Designing a Nanobody Against a Bacterial rRNA Nuclease

The target is a putative bacterial pre-16S rRNA nuclease: MGRILGIDYGEKRVGIAITNPLNIPMPLETVSSDRIMHRIEELLNEYEIDLIVVGNPMEGKRREMVERFIEKLKSNVKVKVVEWDESFTSRRAEEVMRKMKKKPSKDRGAVDRIAASIILEEYLSSN

The starting binder is a nanobody, numbered sequentially along its chain: EVQLVESGGGVVQPGGSLRLSCVASRITYRLFTMAWYRQTPGNQRDWLATILLAGFSLYADSVKGRFTVSRDNAKNTVYLQMNSLRPEDTALYYCRDEIRDYWGQGTLVTVSS

This is the structural model for those sequences.
Amino acid sequence: MGRILGIDYGEKRVGIAITNPLNIPMPLETVSSDRIMHRIEELLNEYEIDLIVVGNPMEGKRREMVERFIEKLKSNVKVKVVEWDESFTSRRAEEVMRKMKKKPSKDRGAVDRIAASIILEEYLSSN
Amino acid sequence: EVQLVESGGGVVQPGGSLRLSCVASRITYRLFTMAWYRQTPGNQRDWLATILLAGFSLYADSVKGRFTVSRDNAKNTVYLQMNSLRPEDTALYYCRDEIRDYWGQGTLVTVSS
């Protein structure tokens, strides 16, 4: 019944995936990072979401940024928020980007939302 | 233990077609994101195509337009349709579970006159 939202949070862009009624992760959309909180609120009103899964990089500047996002998200939404350690996801995201012939134009919207769906696939395969 | 099992390999003439299949040995092992690779003797495994659980797919440039990856989630099966085969496509073809990092044993494709 409840859907699961997957988040690949980045400095400029955020990839979003959502499970369908058959519990299959679907790439949904890519939004700018400054719009992500508003967009999540819209999605929570539009869908019955039971869980938000956020990919969390292993270390570094990006990890700190994602952790601040997770703290903000937990303070602003009532649904459960879990982080998913990216040790495996980072490797997958890199492979997906390479395989999609990374665009030098910095337009990676499709890659971002595909990465979010892979995060959800990993979460579901382990839980 | 789960095994990925490829099938459909064989001998075909240049210009011919083959369809490979990949299944899990246990019905409770749901296939998620899956990929196809191939290997020639003395070389590393080359990535060919990836398909997500939702059906979105990616291809290596070397096979784009000739190979099609697909899946039937009701049958928990992933396929590789190979058309316009060339002698350089001769290789051992593997499916790989990209989420759990399992490989199949491979199925041999030989393209020769």
């Amino acid at each position: 019944m409840g859907r699961i939202l997957g988040i690949d949070y980045g400095e400029k862009r955020v990839g979003i995936a959502i499970t369908n009624p058959l519990n299959i992760p679907m790439p949904l959309e890519t939004v700018s990072s400054d719009r992500i909180m508003h967009r999540i609120e819209e999605l929570l009103n539009e869908y019955e979401i039971d869980l938000i899964v956020v990919g969390n990089p292993m270390e570094g500047k990006r990890r700190e940024m994602v952790e601040r996002f997770i703290e903000k998200l937990k303070s602003n939404v009532k649904v459960k928020v879990v982080e998913w350690d990216e040790s495996f996801t980072s490797r997958r995201a890199e492979e997906v980007m390479r395989k999609m012939k990374k665009k030098p134009s910095k337009d990676r919207g499709a890659v971002d939302r595909i990465a979010a769906s892979i995060i959800l696939e990993e979460y579901l395969s382990s839980n | 233990e789960v095994q990925l099992v490829e099938s459909g390999g064989g001998v075909v003439q240049p210009g011919g077609s083959l369809r490979l299949s990949c299944v899990a040995s246990r019905i409770t092992y749901r296939l998620f994101t899956m990929a196809w690779y191939r290997q020639t003797p003395g070389n590393q495994r080359d990535w060919l195509a990836t398909i997500l659980l939702a059906g979105f797919s990616l291809y290596a440039d070397s096979v784009k337009g000739r190979f099609t990856v697909s899946r039937d989630n009701a049958k928990n099966t992933v396929y590789l349709q190979m058309n316009s085969l060339r002698p350089e496509d001769t290789a051992l073809y593997y499916c790989r579970d990209e989420i759990r990092d399992y490989w199949g044993q491979g199925t041999l494709v030989t393209v020769s006159s």

All structures and outcomes here come from computer prediction, not measurement.

The binder starts out across a helical face of the target and a neighbouring strand. In CDR1, F32 rests on target E121, L124 and S125, while T33 hydrogen-bonds to E121. CDR2 lies along target I24, M26 and P27. In CDR3, E98 forms a salt bridge with target K99, and I99 lies against target E121 and E122. Each mutant is compared with the reference, meaning the best design so far.

1. Q: What would you expect from T to V at position 33, L to G at 52 and L to F at 53? A: Expect much weaker binding. The model cannot place this mutant reliably. V33 lacks the hydroxyl that bonded to target E121, and F53 adds bulk where leucine met target I24, but no single swap can be blamed.

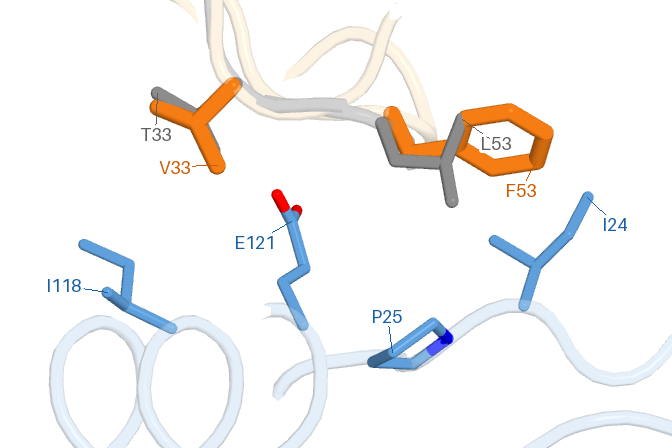
The swaps at 33 and 53, laid onto the earlier pose near target I24, P25, I118 and E121, with old side chains gray, new ones orange and target residues blue. Throughout, dashed lines are the polar contacts of just the one model drawn; the discussion ignores those that don't recur across predictions.

2. Q: Is R to L at position 96 neutral for binding? A: No, it is predicted to help. This CDR3 arginine only grazed target E95, whereas leucine packs against target R92, plausibly a better neighbour for an uncharged side chain. Binder E98 gives up its salt bridge to target K99 but escapes the like charge of E95. This mutant becomes the reference.

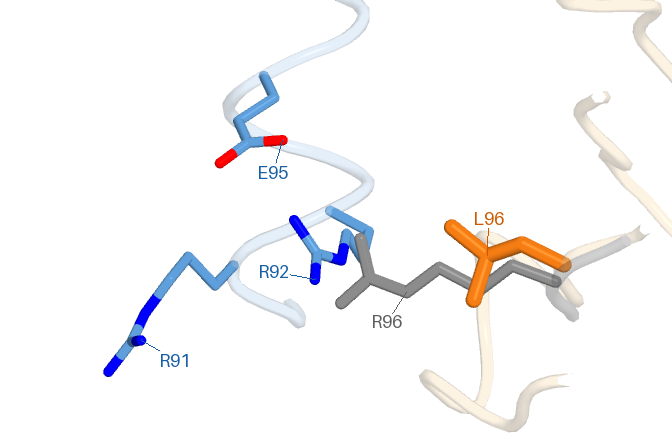
R to L at position 96, with target R91, R92 and E95.

3. Q: How does A to V at position 54 affect complex formation? A: It is predicted to be strongly disfavoured. The CDR2 alanine sat against target M26, and with valine no dependable pose emerges. A branched side chain may be too large here.

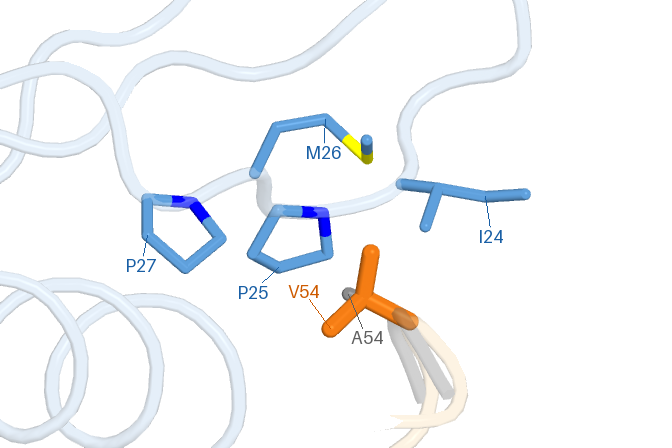
A to V at position 54, with target I24, P25, M26 and P27.

4. Q: What would you expect from L to G at position 53? A: Expect stronger binding, probably. Glycine surrenders leucine's packing on target I24 and P25 but keeps the backbone hydrogen bond to E121. Binder R30 and F32 now pack on I24 and P25 respectively, and framework Y37 bonds to target R92. Removing the side chain seems to let CDR1 settle against the strand. The swap joins the reference.

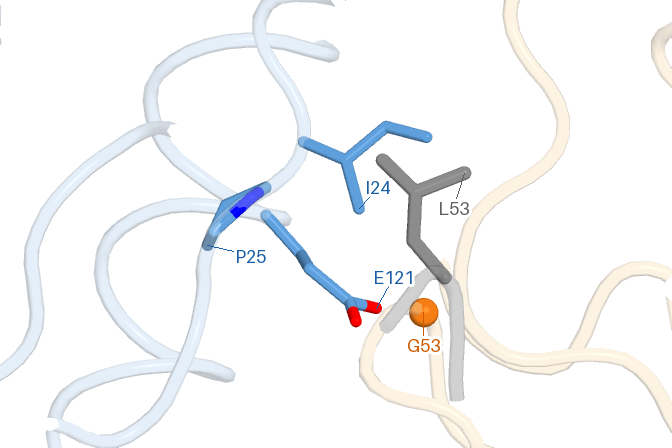
L to G at position 53, with target I24, P25 and E121.

5. Q: Is R to K at position 30 a neutral change? A: Yes, in the prediction. Lysine preserves this CDR1 position's packing on target I24, so either long side chain appears to serve. An added hydrogen bond to the backbone of target L22 brings no clear gain, and the reference keeps arginine.

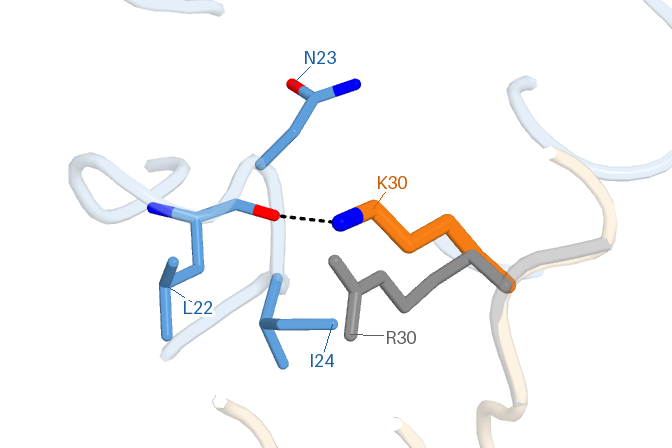
R to K at position 30, with target L22, N23 and I24.

6. Q: Can you predict the effect of R to S at position 30? A: Complex formation is predicted to suffer badly. Serine only brushes target L22 and I24. It probably lacks the reach that lets arginine and lysine cover the hydrophobic I24.

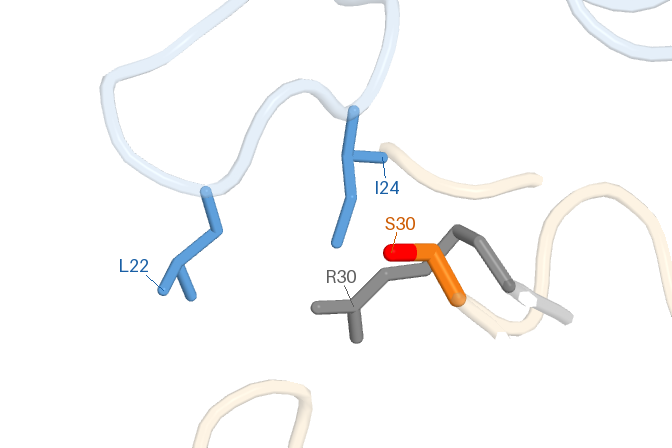
R to S at position 30, with target L22 and I24.

7. Q: What would you expect from E to D at position 98? A: Expect weaker binding, likely. Glutamate lay against target R92 and V96. The shorter aspartate stays on R92 and hydrogen-bonds to target S90 and the R92 backbone, but leaves V96. Its new bonds may not repay the lost reach.

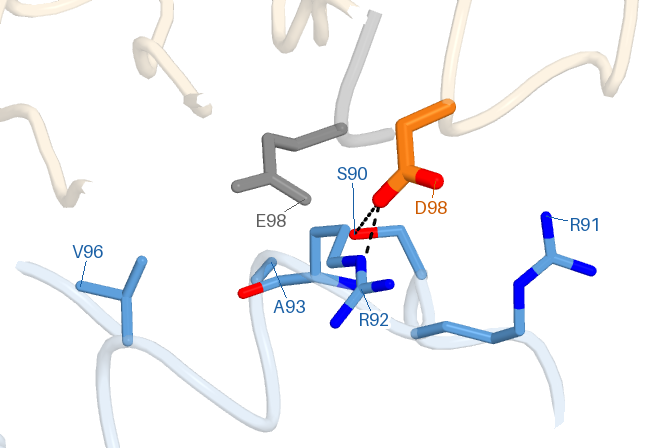
E to D at position 98, with target S90, R92 and V96.

8. Q: Are G to S at position 53, A to S at 54 and D to Y at 101 neutral together? A: No, they are predicted to be very detrimental. The binder adopts a different pose, with S53 bonding to the backbone of target L28, S54 to target R113, and Y101 lying on target P21 and L22. Gone are the bond from binder 53 to target E121 and the salt bridge from CDR3's D101 to target R92. Either loss could matter.

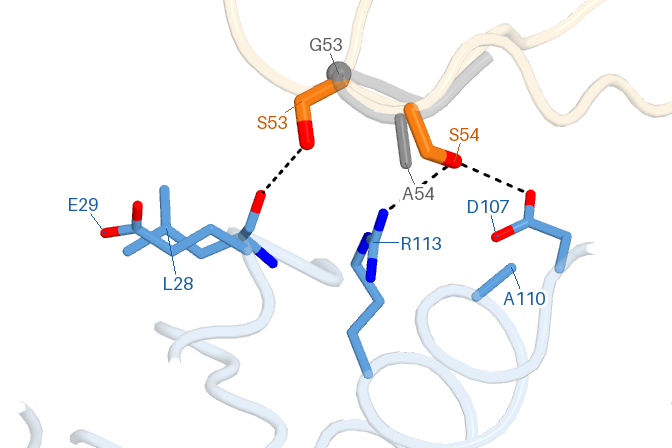
The swaps at 53 and 54, with the old binder laid onto the new pose near target L28 and R113.

9. Q: How do T to S at position 50, S to A at 57 and I to V at 99 affect complex formation? A: It is predicted to be disfavoured. In CDR2, position 50 loses its light touch on target V96, and 57 still skims target K103. V99 meets target E121 and E122 as isoleucine did. All three side chains shrink, perhaps loosening the fit, but the contacts reveal no clear cause.

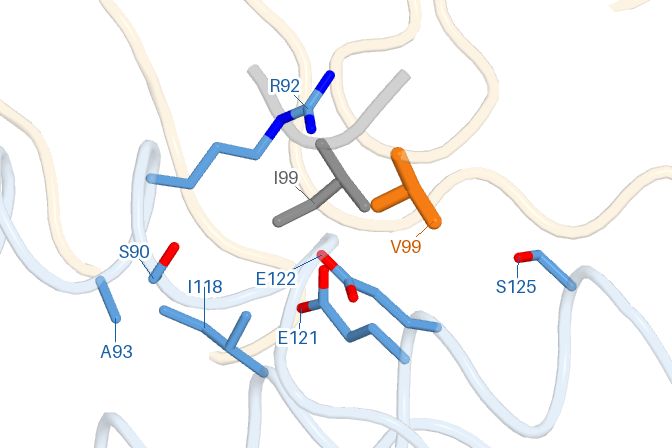
I to V at position 99, with target I118, E121, E122 and S125.

10. Q: What would you expect from D to E at position 101? A: Expect roughly unchanged binding. Glutamate remains near target R92 but loses aspartate's salt bridge, and binder I99 slips off target E121. The bridge therefore looks dispensable, at least while the negative charge stays. The reference retains D101.

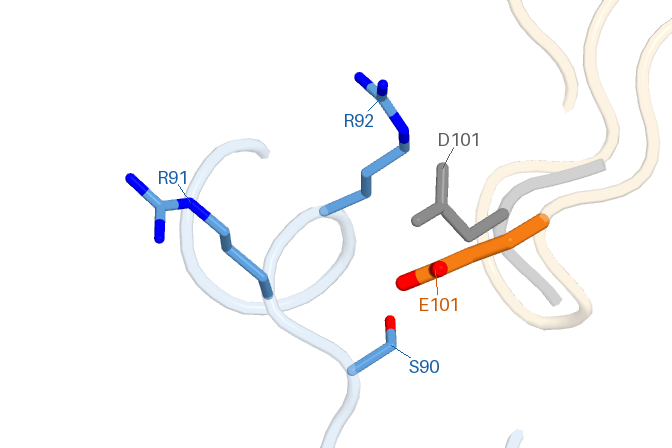
D to E at position 101, with target S90, R91 and R92.

11. Q: Is T to W at position 50 neutral? A: No, it is predicted to be detrimental. Where threonine hardly reached target V96, tryptophan spreads over E95, V96 and K99. However, binder Y37 loses its hydrogen bond to target R92, suggesting that the large ring disturbs the surrounding fit.

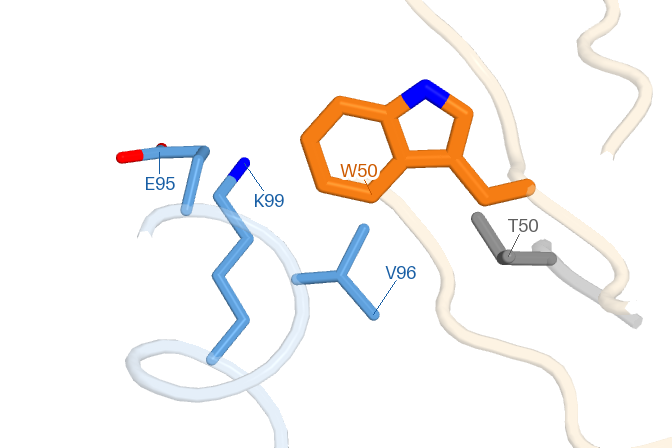
T to W at position 50, with target E95, V96 and K99.

12. Q: What does A to S at position 54, on its own, do to complex formation? A: It is predicted to leave it about the same. Serine sits against target M26 and P27 just as alanine does, apparently small enough to fit. This points toward the other swaps, or the combination, in mutant 8. Alanine stays in the reference.

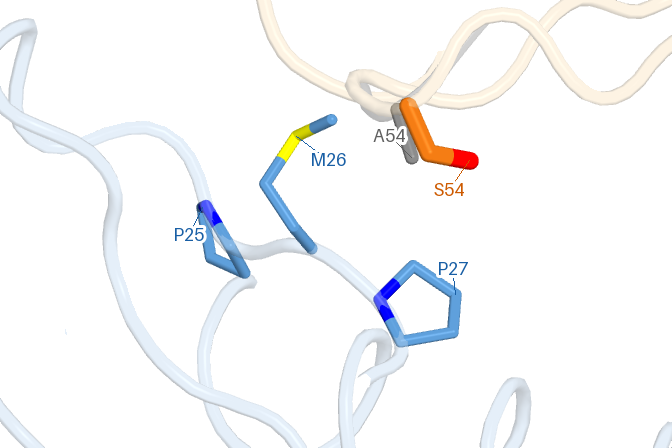
A to S at position 54, with target P25, M26 and P27.

13. Q: What would you expect from G to E at position 53, I to L at 99 and D to Y at 101? A: Weaker binding is the prediction. E53 brings a negative charge close to target E121 and occupies target I24, while binder R30 and F32 lose their packing on the strand. L99 keeps isoleucine's partners, and Y101 touches target R92 without a salt bridge. Repulsion and crowding at 53 are plausible causes, though neither is isolated.

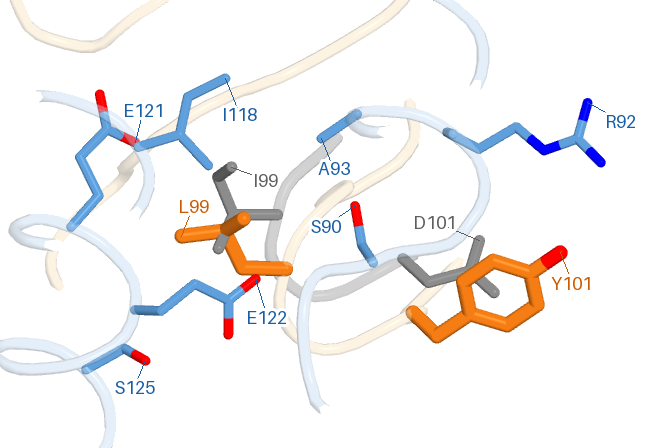
The swaps at 99 and 101, with target R92, E121 and E122.

14. Q: Is A to N at position 54 neutral? A: No, it is predicted to weaken binding. Asparagine still meets target M26 and P27, but binder G53 loses its backbone bond to target E121. Taken with valine and serine, this suggests that only very small residues fit.

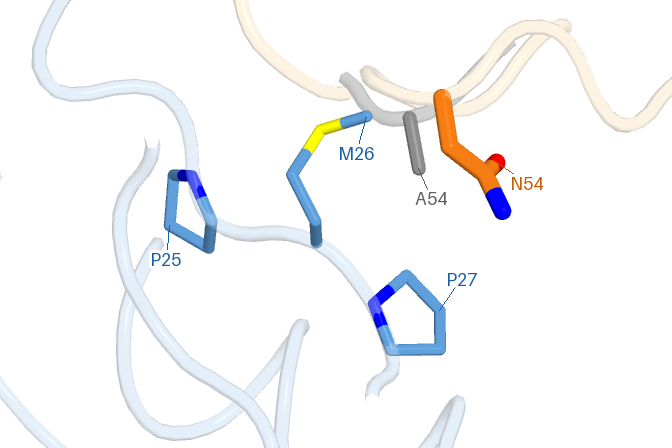
A to N at position 54, with target P25, M26 and P27.

15. Q: How do F to Y at position 32, T to I at 33 and R to K at 100 affect complex formation? A: It is predicted to be favoured. Y32 keeps the ring's packing and adds a hydrogen bond to the backbone of target N23. I33 trades threonine's side-chain bond to target E121 for hydrophobic contact with I118, while retaining its backbone bond. In CDR3, K100 bonds to the backbone of target S125, a residue that arginine only leaned on. All three swaps enter the reference.

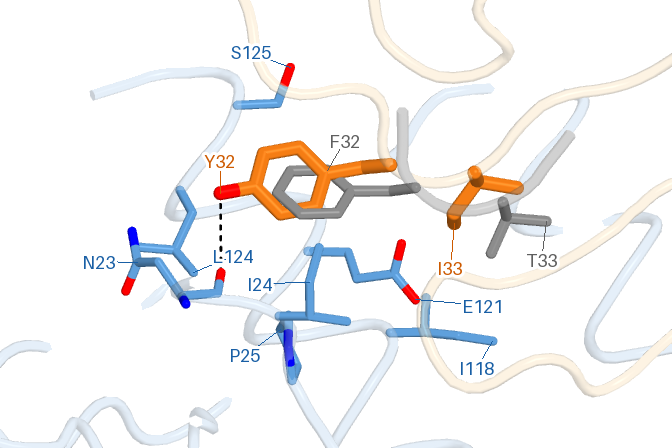
The swaps at 32 and 33, with target N23, P25, I118 and E121.

16. Q: What would you expect from Y to F at position 32? A: Expect weaker binding, likely. The ring still covers target P25, E121, L124 and S125, but the bond to N23 disappears and binder I33 leaves target I118. Only a hydroxyl has been removed, so that group appears to help hold CDR1 in place.

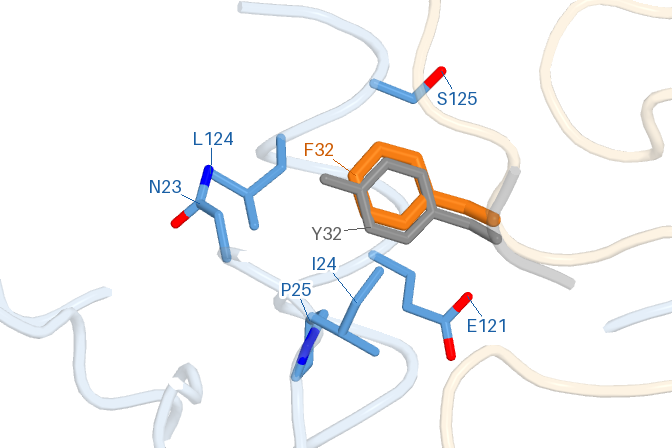
Y to F at position 32, with target N23, P25, E121, L124 and S125.

The best design overall is mutant 15, which carries Y32, I33, G53, L96 and K100. It has a confidently modelled interface and is predicted to bind far better than the starting design.

Its sequence is: EVQLVESGGGVVQPGGSLRLSCVASRITYRLYIMAWYRQTPGNQRDWLATILGAGFSLYADSVKGRFTVSRDNAKNTVYLQMNSLRPEDTALYYCLDEIKDYWGQGTLVTVSS

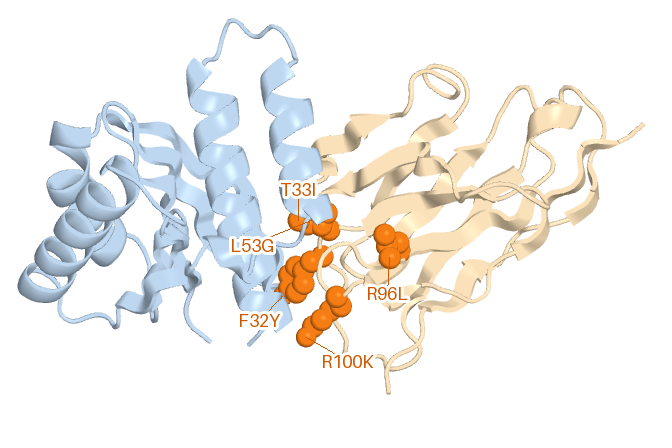
The final complex, with the target pale blue, the binder pale orange and side chains that differ from the start as orange spheres.

What does this target want from a binder? Along the target's strand from N23 to P27, the predictions favor a long side chain at binder position 30, tyrosine at 32, glycine at 53 and alanine or serine at 54. Target E121 takes backbone hydrogen bonds from binder 33 and 53. Isoleucine at 33 and lysine at 100 fit beside target I118 and S125, though their separate contributions are unknown. Around target R92, the predictions favor leucine at binder 96 and glutamate at 98, and accept either acidic residue at 101. They argue against shortening 30 or 98, adding bulk at 50, 53 or 54, and, less certainly, placing a negative charge beside target E121.